Designing a minibinder against an Enterococcus UbiC transcription regulator-associated domain-containing protein

Target sequence: MITSDLKTNLNNSFKEMISHIILNSSVRLDEFHASVEDEILSIEFDIPLSIDTLRKIEFFEGDKLLSECSVFVPVNGDTLFKYRVEVK

Starting binder: GKNTLTITYEVFNNKKKLSEEQLKKWYEARDKQREEFIERAKKRGLRPRVVSDGDSDIIYVEDPKTGELRAYAYLSIDKKKAKYEFKITFFN

Backbone model:
């Protein structure tokens, strides 16, 4: 059983490690909104208009890849992306 | 009991409305996302099974040797909220 305090601490640690996000292996984002509430990590950012289809999201700490996910999301301008992680 | 990990990806159109062309692109993307998730599960030697309900797909991923549920995914489009959702739960 992972305690609530440990889940929150792990999510806060990951939140604080992220220096930037790379989209589609080429587009860098230095600005994003991250929060931990009720043991849930939430990361939000606007998808740049240069991206037609979001296919990959990479979370970095400096040069170190922390996490990677593959998606297939069409971007229709003025589009908000929200990523949530919950461990139960 | 076992831990589960749930990761949710949500995409919103900030105007809360989608044109017919935009909505068509979202349904095409949902179908592609479903196919890619299924293909990855098969490459890992697992057995995917799809249940579709118009605007939503649920993909169950089972261990073919034991029948144990190893993951499921939920793909949905909510036209009223202009939201595309892809949610994955992994069982540990």

All structures and binding effects described here are computed predictions, not measurements.

Problem. What follows from changing the binder's L to N at position 5, in its first strand, and K to I at position 32, in its first helix?

Solution. Computed binding is about unchanged, so the starting design remains the running best. L5 only grazes target V85, E86 and V87, while N5 packs against V87. I32 rests on target F72 as K32 does. Binder E36 gains a salt bridge to target R55, but binder Q33 loses its hydrogen bond to the target's F72 backbone, so the changes may offset each other.

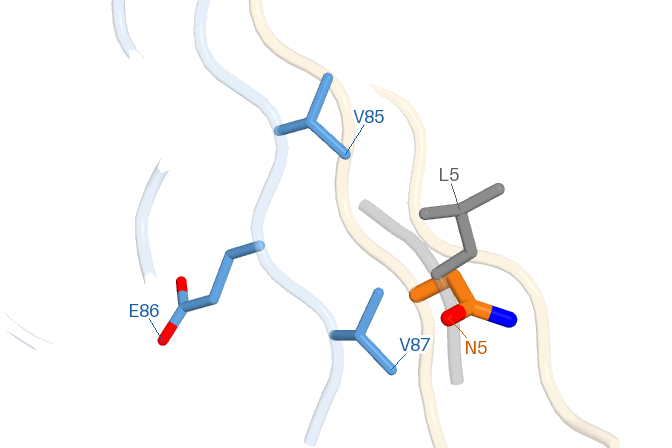
L to N at position 5 near target V85, E86 and V87, with the old side chain gray, the new one orange and target residues blue. Here and below, any dashes link polar atoms that lie close in one sampled model; the text counts only contacts that most of the models share.

Problem. How does the binder fare with Q to K at position 22 and Q to Y at position 33, both in the first helix?

Solution. It is less likely to bind, by the model, and is set aside. In the running best, Q22 lies against target N76, and Q33 hydrogen-bonds to the backbone of target F72. The variant cannot be placed reliably on the target, so its contacts are unknown and neither replacement can be singled out.

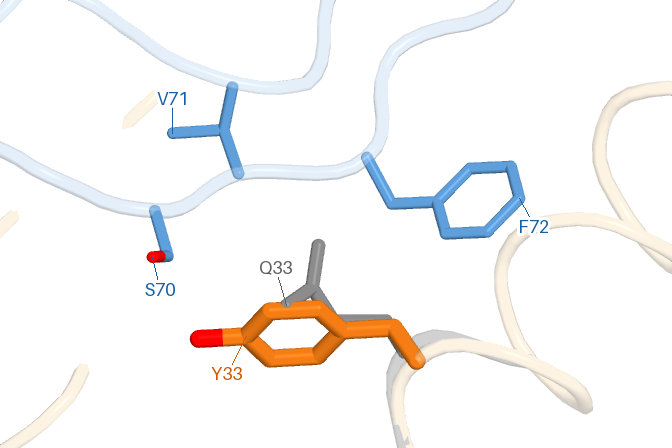
Q to Y at position 33, with target S70, V71 and F72.

Problem. What about N to V at position 3, in the opening loop, with T to H at position 6, in the first strand?

Solution. Computed binding goes down sharply, and the pair is dropped. N3 packs against target I2, and T6 pairs backbone to backbone with target E86. No dependable binding position emerges for the variant. Threonine's branched side chain favors strands, so losing it may weaken the pairing, though V3 could also be responsible.

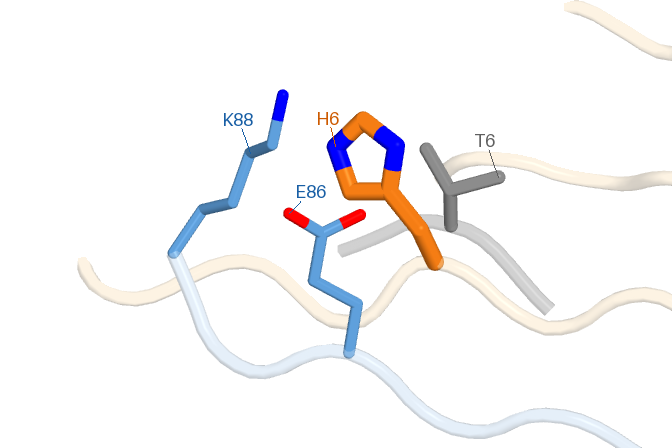
T to H at position 6, with target E86 and K88.

Problem. The first strand takes L to F at position 5 and E to D at position 10. What is the effect?

Solution. The variant is predicted to bind about as tightly as the running best, which stays. F5 packs against target V85 and V87, which leucine only brushes. D10 keeps the backbone bond to target K82 and forms a salt bridge with target R84. Added contacts need not bring a predicted gain.

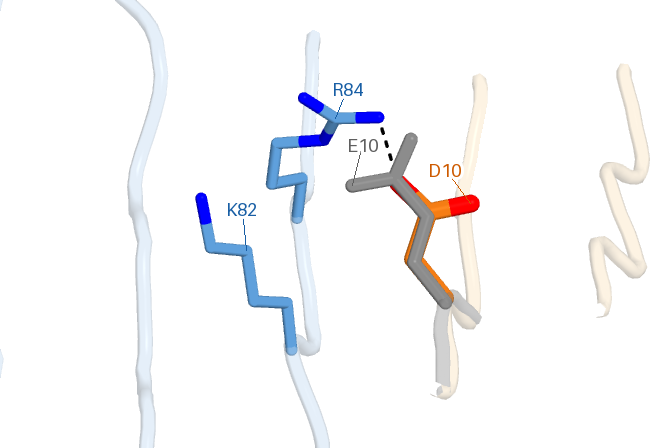
E to D at position 10, with target K82 and R84.

Problem. What does T to S at position 4, in the first strand, do alone?

Solution. The replacement is computed to be favorable, and this variant becomes the running best. Serine keeps threonine's hydroxyl and sheds its methyl group. Both make a backbone hydrogen bond with target K88, so that contact does not explain the gain.

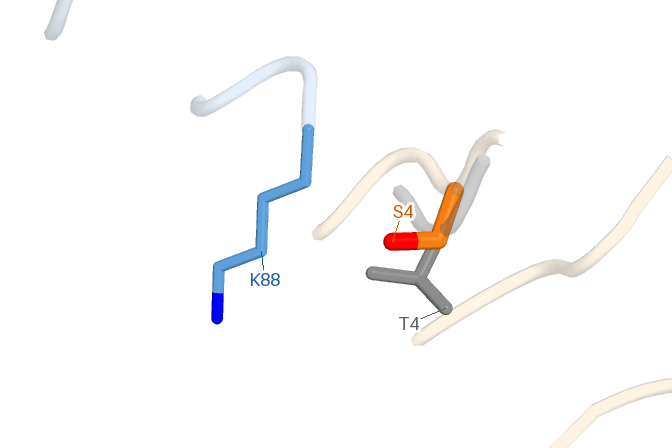
T to S at position 4, with target K88.

Problem. With S4 in place, how does Y to W at position 9, in the first strand, perform?

Solution. The variant is predicted to bind more weakly and is not kept. Both rings pack against target C69, V71, F81 and Y83. The larger tryptophan reaches no new partner and may be crowded in these surroundings, although the contacts do not show this.

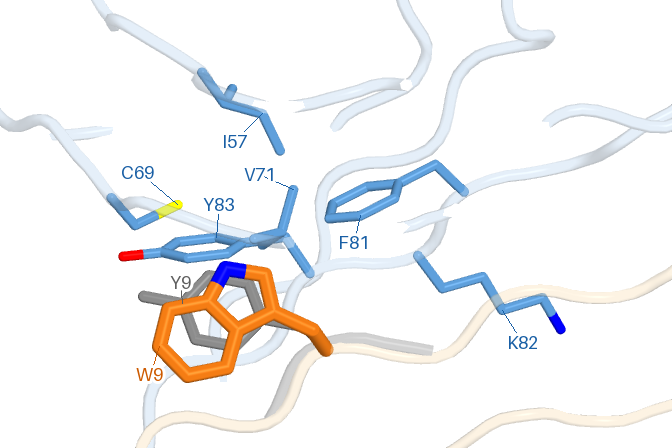
Y to W at position 9, with target I57, C69, V71, F81, K82 and Y83.

Problem. What happens with L to H at position 5 by itself?

Solution. Computed binding goes down, so leucine stays. H5 packs against target V87 in place of leucine's light contacts, and binder Q33 loses a hydrogen bond that the running best makes to the backbone of target S70. Polarity alone is a poor explanation, since the variant with N5 holds level.

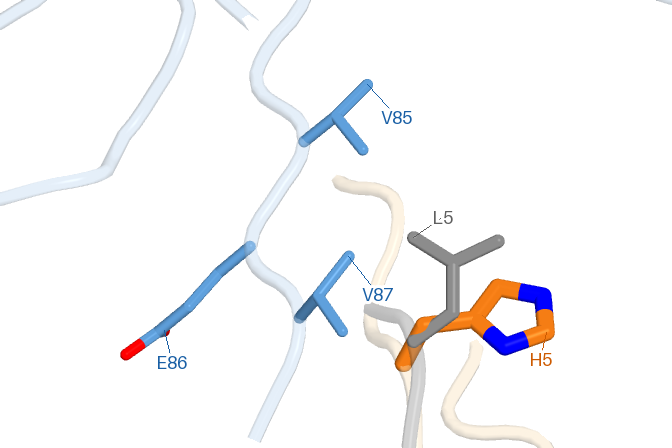
L to H at position 5, with target V85, E86 and V87.

Problem. Consider A to D at position 29, in the first helix, with Y to H at position 84, in the fifth strand. How does binding respond?

Solution. The pair is computed to be strongly unfavorable and is discarded. Binder A29 sits against target F72 and P74, while binder Y84 packs on target V73 and hydrogen-bonds to the F72 backbone. The variant's placement is too uncertain to read contacts from. Burying a charge against this nonpolar patch could be costly, as could shortening the residue at 84.

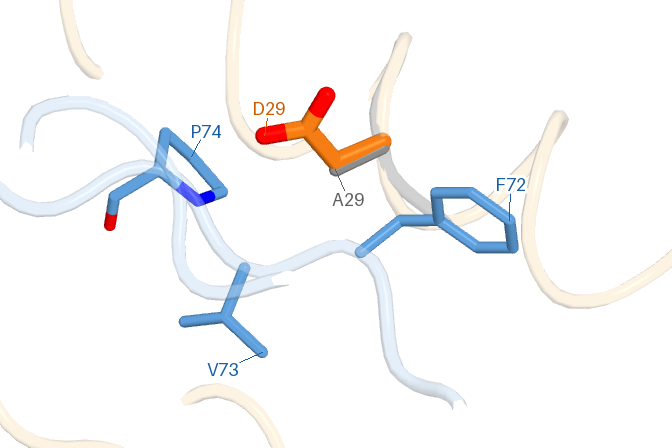
A to D at position 29, with the variant laid onto the earlier design's pose beside target F72, V73 and P74.

Problem. What comes of F to Y at position 12, in the first strand?

Solution. The replacement is computed to be roughly neutral, and F12 stays. Either residue pairs its backbone with target L80 and lays its ring against target K82. The extra hydroxyl finds no new partner.

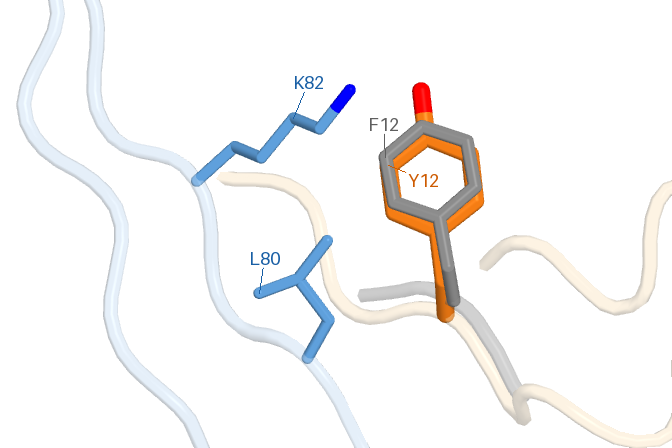
F to Y at position 12, with target L80 and K82.

Problem. How do N to E at position 3 and S to D at position 4, where the first strand begins, affect the binder?

Solution. It is far less likely to bind, by the model, and neither is retained. Where N3 packs on target I2, E3 packs on both M1 and I2 and hydrogen-bonds to their backbones. D4 keeps the backbone bond to target K88, but binder Q33 loses its bond to target S70. Adjacent negative charges and aspartate's poor fit to strands may outweigh the added contacts.

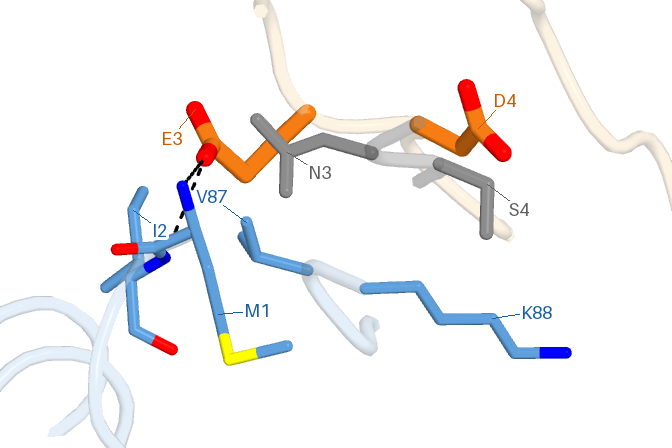
N to E at position 3 and S to D at position 4, with target M1, I2, V87 and K88.

Problem. What results from V to A at position 11, in the first strand, and A to G at position 29, in the first helix?

Solution. Computed binding goes up, and both enter the running best. V11 packs against target V73, T79 and F81, whereas A11 touches these and L80 only lightly. G29 likewise eases off target F72 and P74. Binder N13 gains a hydrogen bond to the backbone of target N76. Smaller side chains may let the partners settle together better, but the credit cannot be divided.

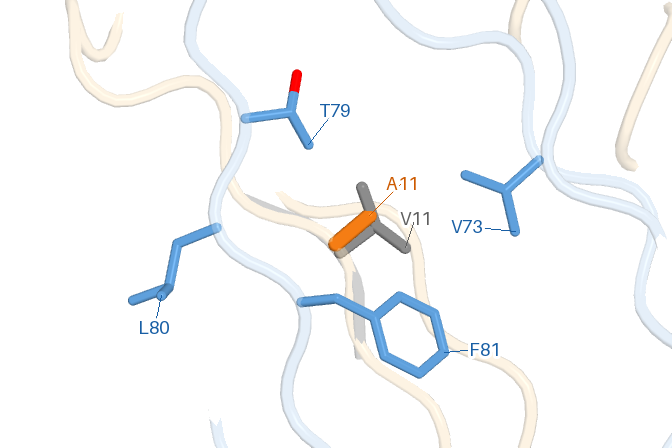
V to A at position 11, with target V73, T79, L80 and F81.

Problem. What is the effect of N to D at position 13, in the first strand, with L to Y at position 18, in the following loop?

Solution. The variant is predicted to bind more weakly, so both are dropped. D13 still hydrogen-bonds to target N76, but no longer to its backbone; unlike asparagine, charged aspartate cannot donate a side-chain hydrogen bond. Y18 also only skims N76, against which L18 packs. Either change could account for the loss.

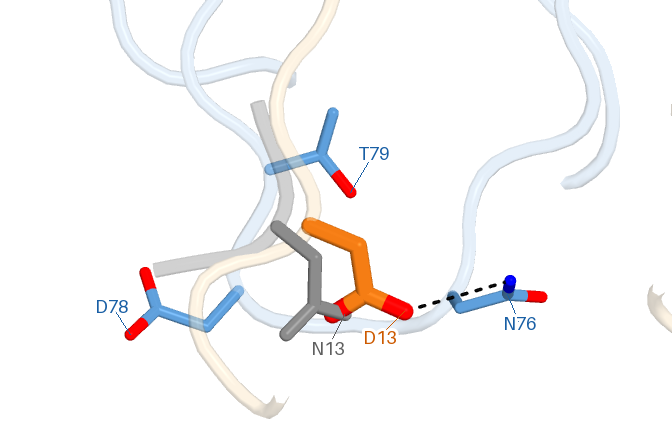
N to D at position 13, with target N76, D78 and T79.

Problem. How does A to S at position 11 fare alongside R to Y at position 30, in the first helix?

Solution. Computed binding goes down steeply, and the running best stands. S11 brushes target V73, T79, L80 and F81 just as alanine does. Y30 loses arginine's faint contact with target F72, while binder L5 now packs on target V87. These shifts hardly explain so large a fall, though a hydroxyl in mostly nonpolar surroundings may carry a cost.

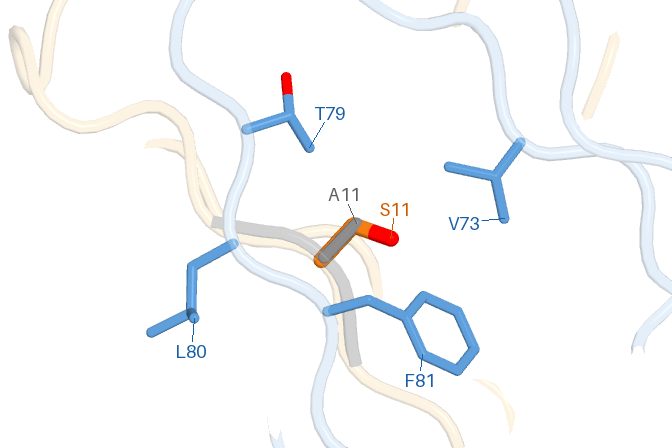
A to S at position 11, with target V73, T79, L80 and F81.

Problem. What do L to M at position 5 and Q to E at position 33 do together?

Solution. They are computed to be unfavorable and are not kept. M5 packs more fully than leucine on target V85 and V87. Q33 packs on target V71 and hydrogen-bonds to the backbones of target S70 and F72, whereas E33, lacking the amide donor, merely rests on F72. That loss may outweigh new contacts from binder Q22 to target N76 and from binder Y84 to target P74.

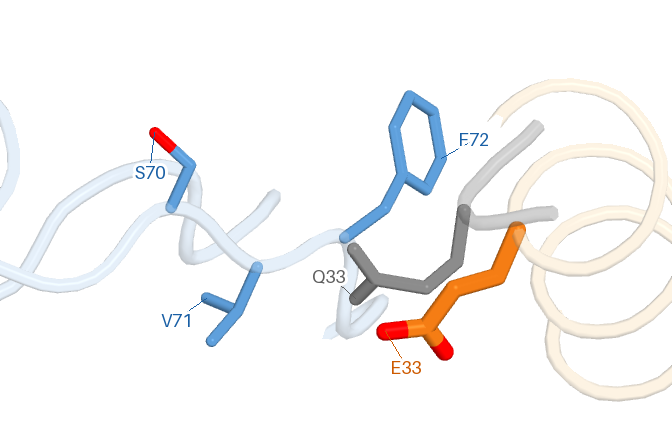
Q to E at position 33, with target S70, V71 and F72.

Problem. Y to W at position 9 now comes with Y to R at position 27, in the first helix. What is the outcome?

Solution. This variant is predicted to bind more tightly and becomes the running best. W9 keeps tyrosine's contacts with target V71, F81 and Y83 but trades C69 for V73. Neither residue at 27 steadily touches the target. Binder Q22 gains a backbone hydrogen bond to target N76 and binder E36 a salt bridge to target R55, while binder Q33 lets go of target S70. Tryptophan is computed to be unfavorable beside V11 and A29, so the smaller A11 may make room for it here, though G29 or R27 could also contribute.

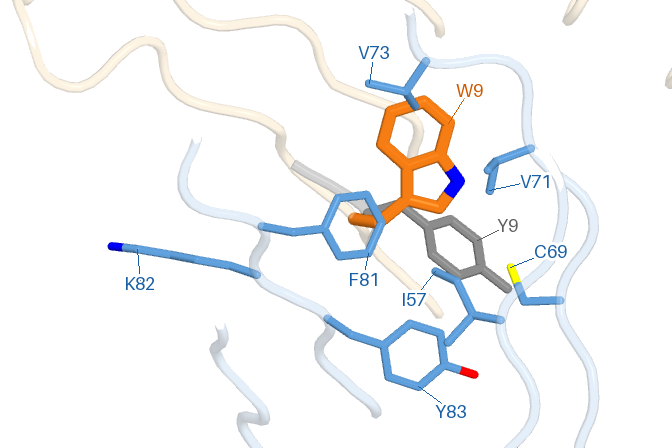
Y to W at position 9, with target I57, C69, V71, V73, F81, K82 and Y83.

Problem. What follows from E to D at position 36, in the first helix, and S to D at position 56, in the third strand?

Solution. Computed binding stays about level, and the running best is unchanged. The shorter D36 gives up the salt bridge to target R55 and packs on target F72, and binder K32 sits near R55, a like charge. Binder Q33 may compensate by regaining its bond to target S70 and packing on F72. Position 56 has no lasting target contact either way.

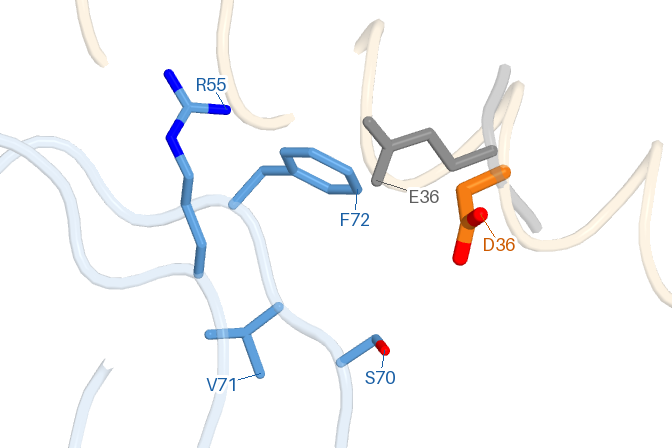
E to D at position 36, with target R55, S70, V71 and F72.

Problem. And if E to D at position 36 comes with A to N at position 82, in the fifth strand?

Solution. The variant is less likely to bind, by the model, and is set aside. D36 again trades target R55 for F72. Binder F12, L18 and Q33 gain contacts with target L80, N76 and S70 respectively, while binder N14 stops packing on target D78. Position 82 makes no steady target contact before or after. Since the other D36 variant holds level, N82 may act indirectly through the binder's fold.

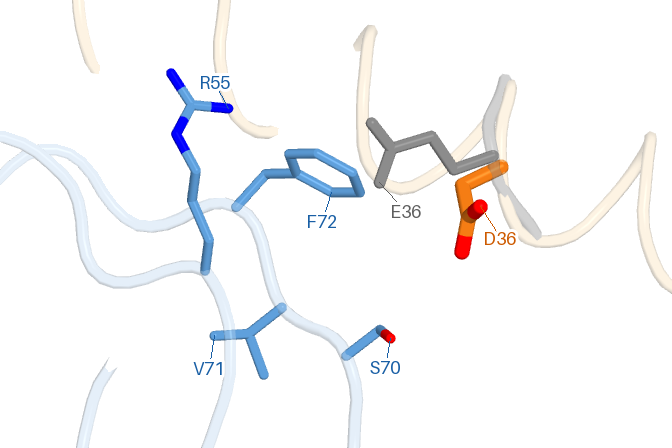
E to D at position 36, with target R55, S70, V71 and F72.

Problem. What happens with A to V at position 11 and F to Y at position 91, in the fifth strand?

Solution. The variant is predicted to bind much more weakly, and both are rejected. V11 packs on target V73 and F81, which alanine only grazes, while binder W9 loses V73 and binder N13 and Q22 lose their hydrogen bonds to target N76. Binder L5 and E36 gain packing on target V87 and F72. Neither residue at 91 holds a target contact, so competition between V11 and W9 for space is a plausible, though unisolated, cause.

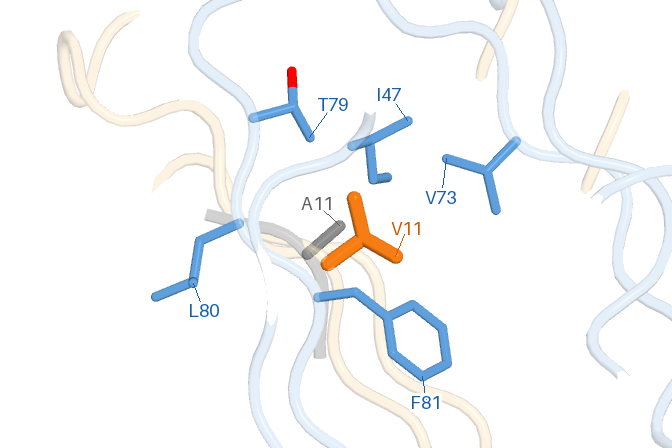
A to V at position 11, with target I47, V73, T79, L80 and F81.

The best design overall carries S4, W9, A11, R27 and G29. It is predicted to bind far more tightly than the start, with a confidently modelled interface.

Final binder: GKNSLTITWEAFNNKKKLSEEQLKKWREGRDKQREEFIERAKKRGLRPRVVSDGDSDIIYVEDPKTGELRAYAYLSIDKKKAKYEFKITFFN

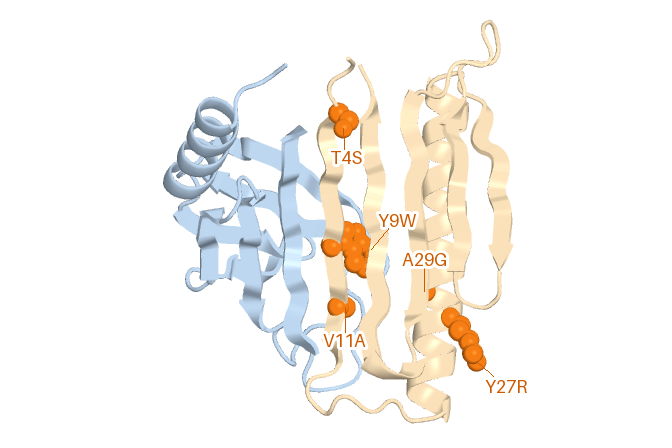
The whole final complex, with the target pale blue, the binder pale orange and side chains that differ from the start as orange spheres.

The predictions favor a binder that extends the target's sheet, with binder positions 4, 6, 8, 10, 12 and 14 pairing through their backbones with target K88, E86, R84, K82, L80 and D78. Serine is preferred to threonine at 4, an acid at 10 can reach target R84, and F or Y serves at 12. Against the nonpolar patch of target V71, V73, F81 and Y83, they favor an aromatic residue at 9, with tryptophan preferred only in the company of A11, G29 and R27.

Around the target's loop from V71 to N76, the favored design uses amides at binder positions 13 and 33 to bond to the backbone, Q22 against N76, W26 against P74 and Y84 against V73. Binder E36 reaches target R55, though that bridge appears dispensable.

The predictions argue against histidine at binder position 5 and show no benefit from extra packing there. More tentatively, since these replacements come in pairs, they disfavor acids at 3, 4, 13, 29 and 33, histidine at 6 or 84, and anything larger than alanine at 11.